Mutating a helical minibinder against a Mesorhizobium phasin

The target was a phasin family protein from Mesorhizobium, possibly a single domain of it. Its binding site was a helical surface rich in aromatic and aliphatic side chains, with a few polar and acidic groups among them.

Target sequence: MIRNPEEFRAPELAPFVQTSQKFLSAVATMQAHSIRALLRYQIESVSFLKRRFEDELRLVEKLTGGDEFADAFDVFVNFIQNATCDYANEAANFASVGARLAADTAGQVRKEAETTVDDMATATLAT

Starting binder, 69 residues: MSIEEKIKILEELQKIIKELIEETEKRIEEGEDSFAVFKNEVILYPLTAYYKMAELFIEILKEKLKEEQ

The two are predicted to dock like this:
């Protein structure tokens, strides 16, 4: 058995190093949550734009299709009413997403803080 | 539905579209996030087209109304 003669002799620092590592991990986890929320917002925004373009294409097809579909006035009015509802819902969804993000982030910070405190208590006992 | 009623409906829709245009322009001017500004710029073009389409419908209907009088 070969023993390293240079033993690490700073046992008073071990709980500090572990706590610092756990703190950095919690910060990295919170950053990941923030990135995920941003990406979800961007995906939802792109999905909204895609839906608007698809509806606009359908409008053009109805106005130029030449079938016996309803009066051009009725087609246009229905399209605008649906579009304005979509825009209003998107504005409301944006505000709601912000509120949910703030609530979820606060809850996640509390959860990570509780885990860090528990890990600190465990590390102290193990020392 | 009378021509006059159709015109009034289109004018109400134009008012709503104009409010959406103004809100979108405000979000572009106040936006610090480049993605949000891009999204609102993409949204602005169709809204202005809708406003102009409604305007053209109204002009056509007004000409038809004059012919019927």
């Amino acid at each position: 058995m070969i023993r390293n003669p240079e033993e690490f002799r700073a046992p008073e620092l071990a709980p500090f190093v572990q706590t610092s590592q756990k703190f950095l991990s919690a910060v990295a986890t919170m950053q990941a949550h923030s990135i995920r929320a941003l990406l979800r917002y961007q995906i939802e925004s792109v999905s909204f734009l895609k839906r608007r373009f698809e509806d606009e294409l359908r409008l053009v097809e109805k106005l130029t299709g030449g079938d016996e579909f309803a009066d051009a006035f009725d087609v246009f009015v229905n399209f605008i009413q649906n579009a304005t509802c979509d825009y209003a819902n998107e504005a409301a969804n944006f505000a709601s997403v912000g509120a949910r993000l703030a609530a979820d982030t606060a809850g996640q910070v509390r959860k990570e803080a509780e885990t860090t405190v528990d890990d600190m208590a465990t590390a102290t006992l193990a020392t | 539905m009378s021509i006059e009623e159709k015109i009034k409906i289109l004018e109400e829709l134009q008012k709503i579209i104009k409010e959406l245009i103004e809100e979108t322009e405000k979000r572009i001017e106040e936006g610090e996030d480049s993605f949000a500004v891009f999204k609102n710029e993409v949204i602005l073009y169709p809204l202005t087209a809708y406003y102009k389409m409604a305007e053209l419908f109204i002009e056509i209907l007004k000409e038809k109304l004059k012919e019927e009088q």

The binder began with two helices against this site. Helix 1 ran along target Phe73, Val77, Ile80, Thr84 and Tyr87, while helix 2 stretched from target Tyr41, past Leu49 and Glu56, to Phe76. Every structure described here was computed, and each gain, loss or lack of change in binding was likewise an estimate, not a measurement. Each mutant was compared with the parent sequence, meaning the best design up to that point.

1. Binder Tyr50, in helix 2, was mutated to Gln, and the mutant was expected to be a weaker binder. The tyrosine had hydrogen-bonded to target Glu56 and rested against Phe79 and Ile80. The mutant could not be placed reliably on the target, so its contacts were unknown, but a polar amide was probably a poor match for those hydrophobic neighbours. Tyr50 was retained.

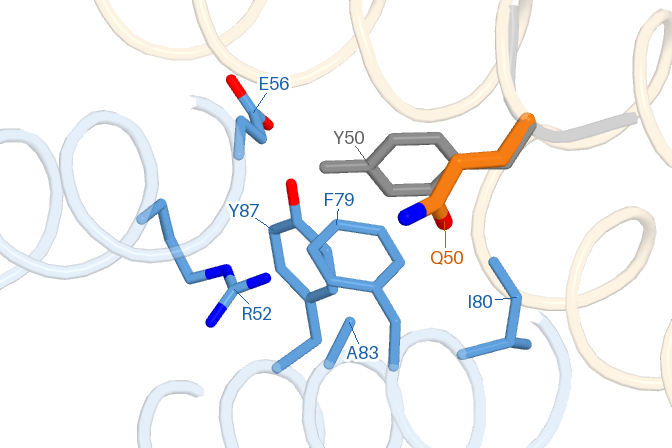
Tyr50 to Gln, overlaid on the parent's pose, with the old side chain in gray, the new one in orange and target residues, including Glu56, Phe79 and Ile80, in blue. Here and below, any dashes link polar atoms that lie close in one sampled model; only those that persist from model to model count as bonds in the text.

2. Changing Ile43 to Tyr in helix 2 was expected to give a stronger binder. The ring preserved the isoleucine's contacts with target Phe48, Leu49 and Tyr87, and the residue added a hydrogen bond to Glu90 and a backbone hydrogen bond to Tyr87. Binder Lys39 gave up its bonds to target Glu90 and Ser45 for one to Tyr41. The new interactions apparently outweighed the losses in this setting, and the mutant became the parent sequence.

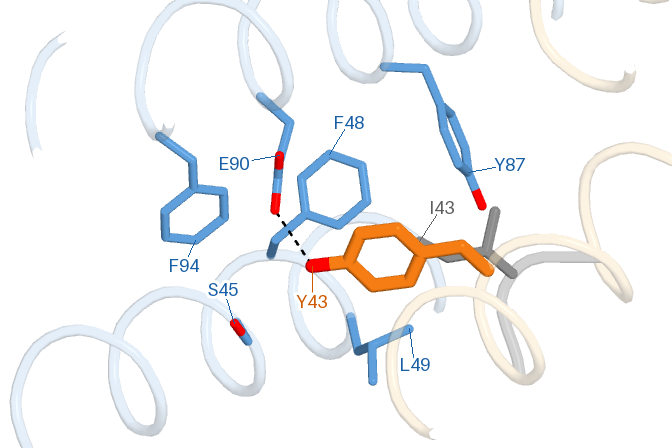
Ile43 to Tyr, with target Phe48, Leu49, Tyr87 and Glu90.

3. A mutant combining Leu13 to Gln in helix 1 with Tyr50 to Asn and Phe57 to Ile in helix 2 was expected to bind more weakly. Binder Asn50 still hydrogen-bonded to target Glu56 but no longer reached Phe79 or Ala83. Gln13 lost target Val77, and Ile57 lost target Ala72 and Phe73. Reduced hydrophobic contact was the likely cause, although no single mutation could be blamed. None was kept.

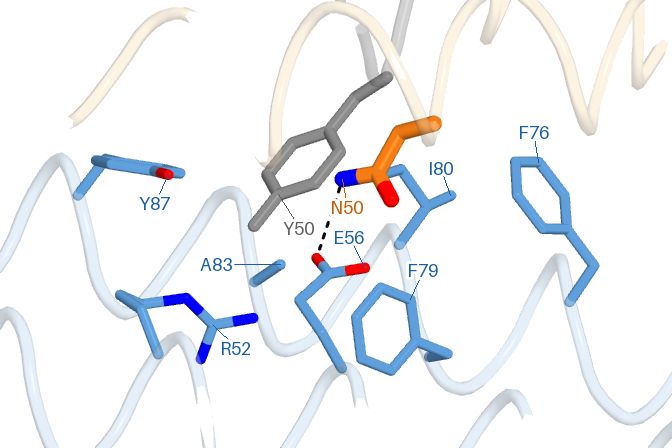
Tyr50 to Asn, with target Glu56, Phe79, Ile80 and Ala83.

4. Mutating Met1 to Ile, in the binder's N-terminal loop, left predicted binding about the same. Methionine had touched target Phe73, whereas isoleucine made no lasting contact. That interaction seemed dispensable, perhaps because binder Lys6, Ile9 and Leu10 also covered the ring. The parent sequence stood.

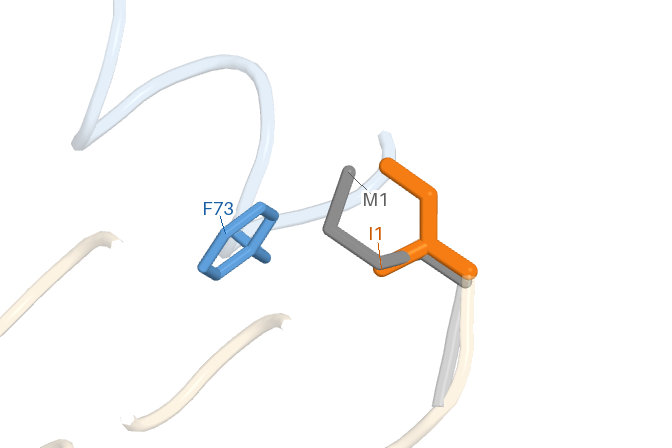
Met1 to Ile, with target Phe73.

5. With Phe57 to Ile as its only mutation, the design was expected to be a much weaker binder. Phenylalanine had spanned target Ala72, Phe73 and Phe76, but the shorter, branched isoleucine reached only Phe76. Binder Ile17 also lost target Ile80. A broad, nonpolar ring appeared to suit this aromatic patch, and Phe57 stayed. The contacts did not explain why the penalty exceeded that of mutant 3, which included the same mutation.

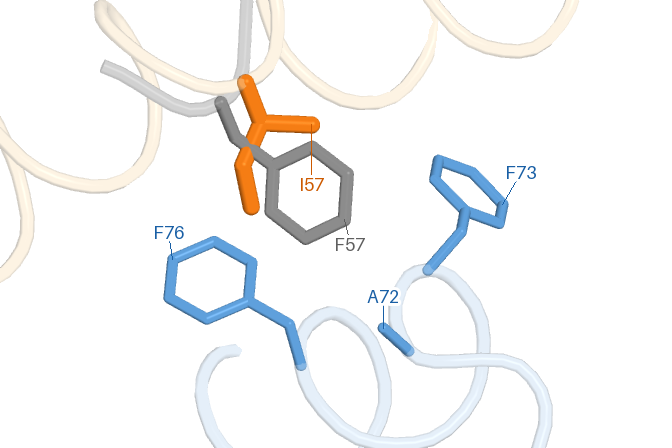
Phe57 to Ile, with target Ala72, Phe73 and Phe76.

6. Leu13 to Gln, Phe35 to Glu and Tyr43 to Ile were introduced together, and a much weaker binder was expected. In helix 2, Glu35 replaced the ring's packing against target Tyr41, Gln42 and Ser45 with a hydrogen bond to Gln42. Binder Ile43 left target Phe48, Leu49 and Glu90 and lay against Tyr87, Ala91 and Phe94. In helix 1, Gln13 hydrogen-bonded to target Thr84, which lost contact with binder Ile16 and Leu20. These scattered changes suggested a shifted, less well packed interface without singling out one mutation. The mutant was discarded.

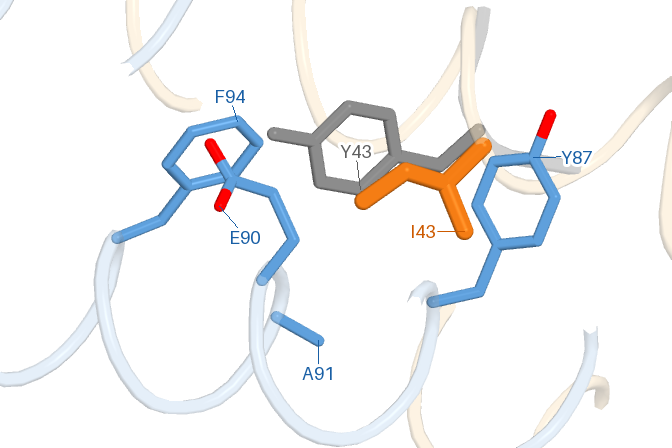
Tyr43 to Ile, with the parent overlaid on the new pose beside target Tyr87, Glu90, Ala91 and Phe94.

7. The mutation of Pro46 to His, midway along helix 2, was expected to make a stronger binder. Proline had only grazed target Glu56 and Tyr87. Histidine lay against target Phe53 and Glu56 and hydrogen-bonded to the latter, although binder Tyr43 lost its backbone bond to target Tyr87. An imidazole ring can pair with both an aromatic neighbour and a carboxylate, which plausibly explained the gain, and removing proline may also have steadied the helix. This mutant became the parent sequence.

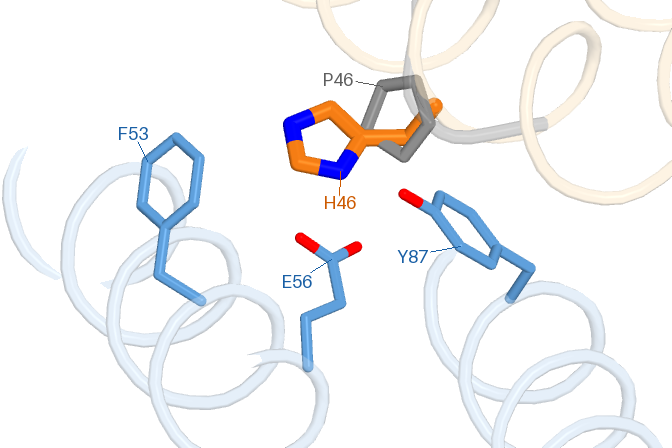
Pro46 to His, with the parent overlaid on the new pose beside target Phe53, Glu56 and Tyr87.

8. Three mutations in helix 1, Glu5 to Arg, Glu12 to Asp and Ile16 to Ala, were expected to yield a binder of similar strength. Positions 5 and 12 had no stable contact with the target before or after. Shortening residue 16 removed its contact with target Thr84, which therefore seemed to contribute little. The mutations were not carried forward.

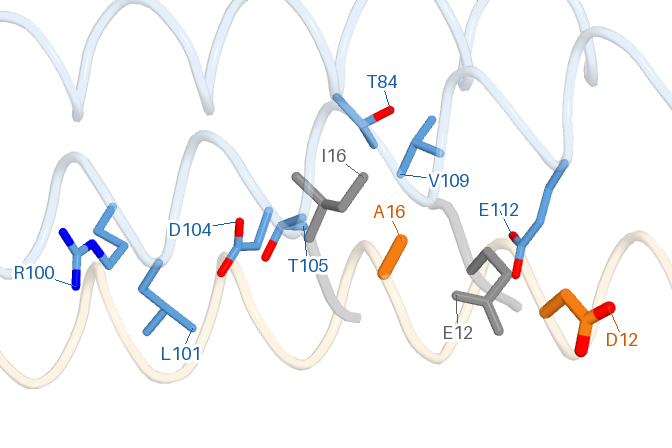
Ile16 to Ala and Glu12 to Asp, with target residues including Thr84, Arg100, Leu101 and Asp104.

9. When Leu13 was changed to Tyr, predicted binding hardly moved. Leucine had lain against target Val77 and Ile80, while tyrosine lay against Ile80 and Gln81. This part of helix 1 appeared to have room for a ring, with one contact traded for another of similar worth. The parent sequence kept its leucine.

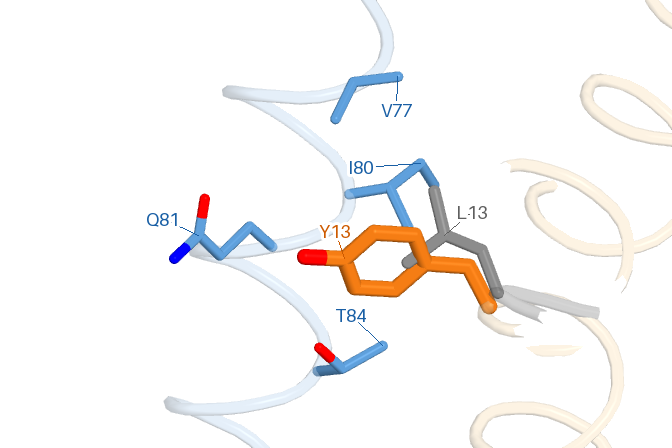
Leu13 to Tyr, with target Val77, Ile80, Gln81 and Thr84.

10. Glu19 to Lys, a charge reversal in helix 1, was expected to make the binder neither stronger nor weaker. Neither side chain engaged the target consistently, which probably explained why the sign of the charge mattered so little. Glu19 remained.

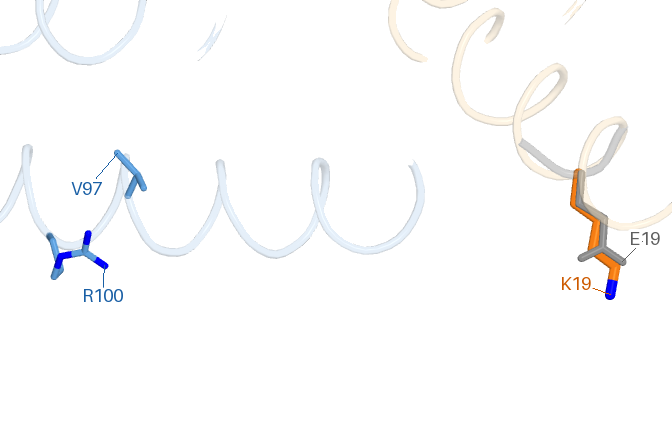
Glu19 to Lys, with target Val97 and Arg100.

11. Ile16 to Leu in helix 1, together with Phe57 to His and Ile60 to Leu in helix 2, was expected to produce a weaker binder. Leu16 only brushed target Thr84, and binder residue 60 had no steady partner in either form. His57 still met target Phe73 and Phe76 but lost Ala72. Its smaller, more polar ring was a reasonable suspect given mutant 5, though the three effects were not separated. The parent sequence was unchanged.

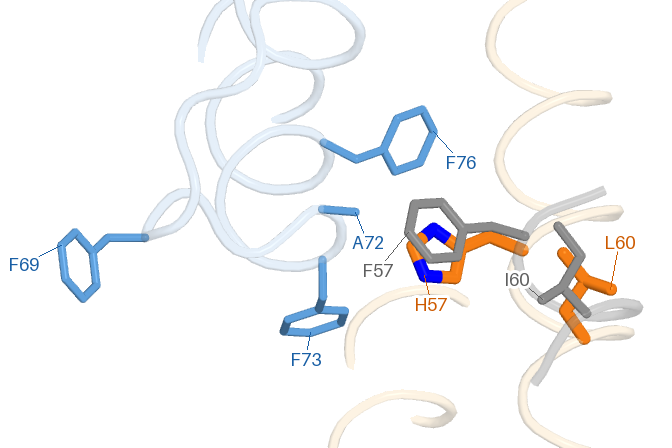
Phe57 to His and Ile60 to Leu, with target Phe69, Ala72, Phe73 and Phe76.

12. The Tyr50 to Met mutant was expected to bind about as well as the parent sequence. Methionine held on to target Ile80 and Ala83 while giving up Phe79 and the hydrogen bond to Glu56. Set beside the glutamine in mutant 1, this suggested that hydrophobic bulk mattered more here than hydrogen bonding, at least with binder His46 also serving target Glu56. The mutant was not adopted.

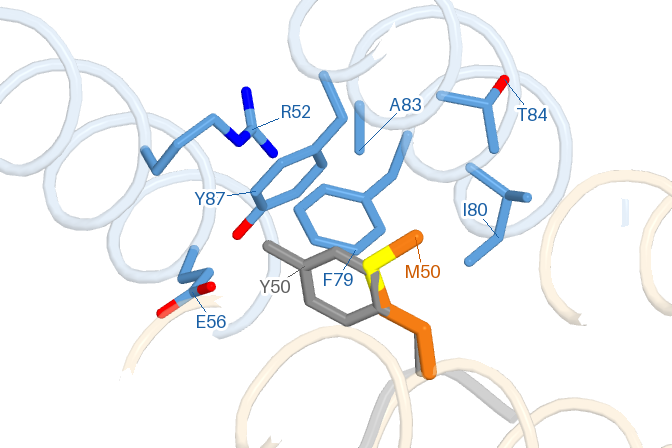
Tyr50 to Met, with target Glu56, Phe79, Ile80 and Ala83.

13. Mutating Leu47 to Phe in helix 2 had little effect on expected binding. Both side chains leaned on target Tyr87. Elsewhere, binder Phe35 gained target Val46 and binder Val42 gained target Phe53, but helix 1 lost contacts with target Thr84 and Tyr87. Gains on one helix may have cancelled losses on the other, and Leu47 was kept.

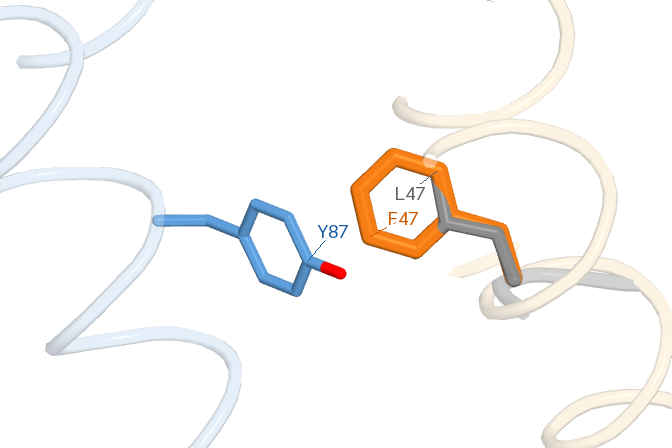
Leu47 to Phe, with the parent overlaid on the new pose beside target Tyr87.

14. A mutant carrying Met1 to Leu, Glu5 to Gln and Ala54 to Asp was expected to be a comparable binder. Leu1 made only glancing contact with target Phe73, and binder residue 5 still had no stable partner. In helix 2, Asp54 sat against target Phe76 as alanine had. A carboxylate beside a nonpolar ring is usually unfavorable, and the contacts did not show why it was tolerated. The parent sequence stood.

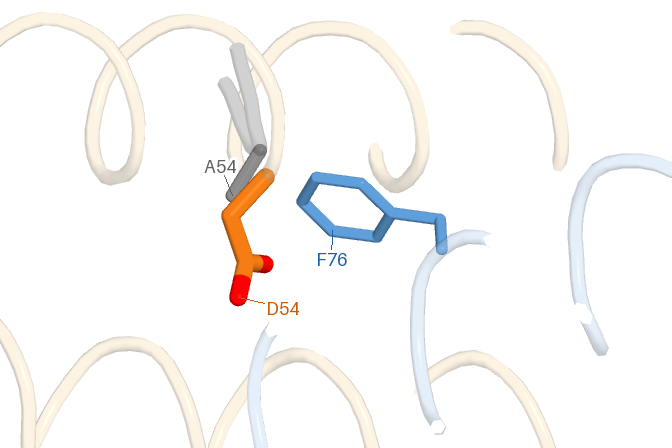
Ala54 to Asp, with target Phe76.

15. After Ile17 was changed to Tyr in helix 1, a weaker binder was expected. Tyrosine kept the contact with target Ile80 and added hydrogen bonds to the backbone of Ile80 and Thr84 and to the Thr84 side chain. Binder Met53 also gained target Leu59. However, binder Ile9 and Leu13 lost target Val77, and binder Ile16 lost target Thr84. The larger residue may have wedged helix 1 away, costing more in packing than the new bonds repaid. Ile17 stayed.

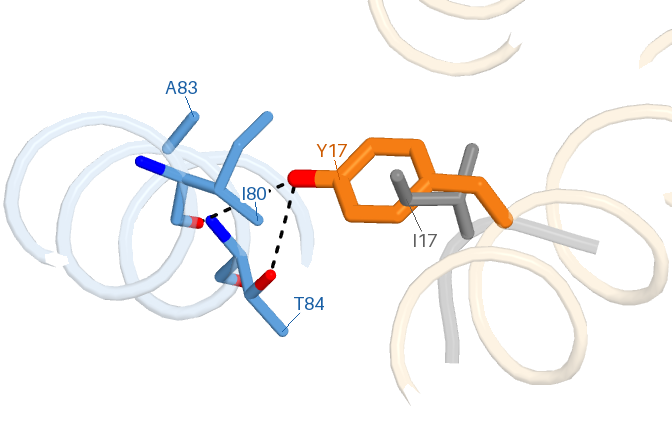
Ile17 to Tyr, with target Ile80, Ala83 and Thr84.

16. Leu13 to Tyr, Tyr43 to Ile and Tyr50 to Met were combined, and the mutant was expected to be a stronger binder. Tyr13 exchanged target Val77 for Gln81 while keeping Ile80. Ile43 retained target Phe48 and Tyr87 but lost Leu49 and Glu90, and Met50 covered target Phe79, Ile80 and Ala83 without bonding to Glu56. Farther along helix 1, Leu20 gained target Ala88, and binder Arg27 touched target Ala91 and hydrogen-bonded to its backbone. The mutations at 13 and 50 had each been neutral alone, and tyrosine had earlier been preferred at 43, so the gain probably arose from the combination, perhaps through a reseating of the helices. This mutant became the parent sequence.

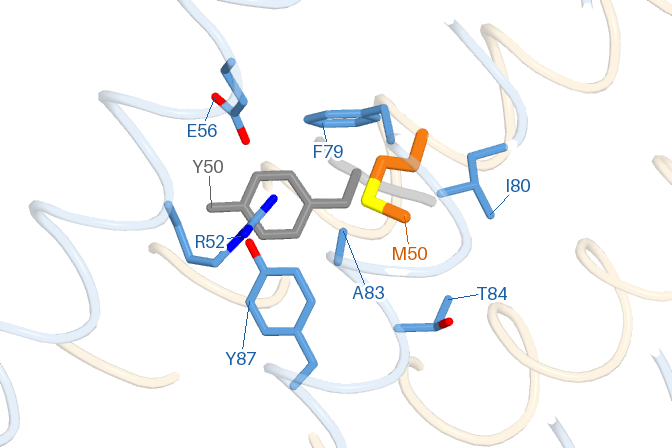
Tyr50 to Met, with target Phe79, Ile80, Ala83 and Tyr87.

17. Lys6 to Arg, near the start of helix 1, left the expected binding strength essentially unchanged. Arginine kept the contact with target Phe73 and also reached Ala70, but binder Arg27 lost its hold on target Ala91. A gain at one end of the helix may have offset a loss at the other. Lys6 was retained.

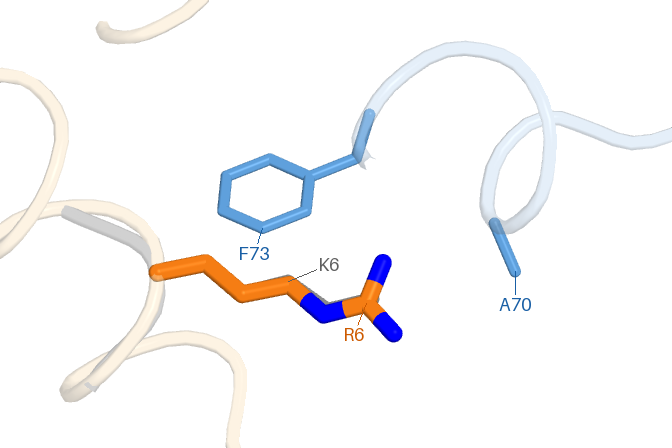
Lys6 to Arg, with target Ala70 and Phe73.

The best design overall was mutant 16, which had a confidently modelled interface and was expected to be a much stronger binder than the starting design. With position 43 back at isoleucine, it differed from the start only by Leu13 to Tyr, Pro46 to His and Tyr50 to Met.

Final binder: MSIEEKIKILEEYQKIIKELIEETEKRIEEGEDSFAVFKNEVILYHLTAMYKMAELFIEILKEKLKEEQ

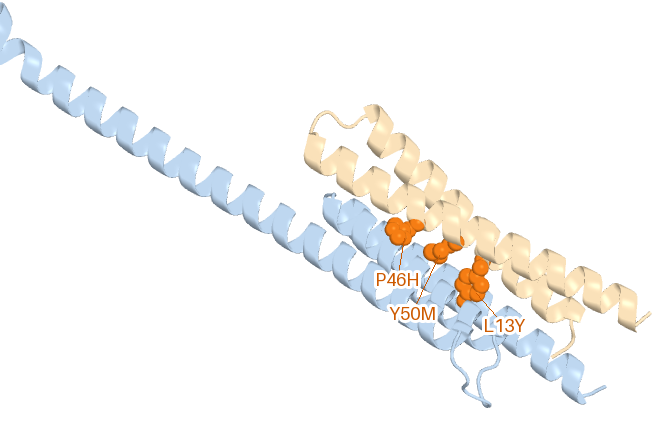
The final complex, with the target in pale blue, the binder in pale orange and the changed side chains Tyr13, His46 and Met50 as orange spheres.

Against this target, the predictions favored a long hydrophobic face with a few well placed polar groups. The clearest preferences in the binder were phenylalanine at 57, over target Ala72, Phe73 and Phe76; histidine at 46, beside target Phe53 and Glu56; and a large, mostly nonpolar residue at 50, against target Ile80 and Ala83. Position 43, on target Phe48 and Tyr87, depended on context: tyrosine was favored in the starting sequence, but the best design paired isoleucine with Tyr13 and Met50. Binder Ile9, Leu10, Leu20, Phe35, Val42 and Leu47 extended the hydrophobic face, and Lys39 formed a salt bridge with target Glu90, though their separate contributions were not established.

The predictions argued against an amide at binder position 50, a smaller side chain at 57 and a bulky ring at 17, while the changes tried at 1, 5, 6, 12 and 19 made little difference. On the whole, they favored new hydrogen bonds where the surrounding hydrophobic packing was preserved.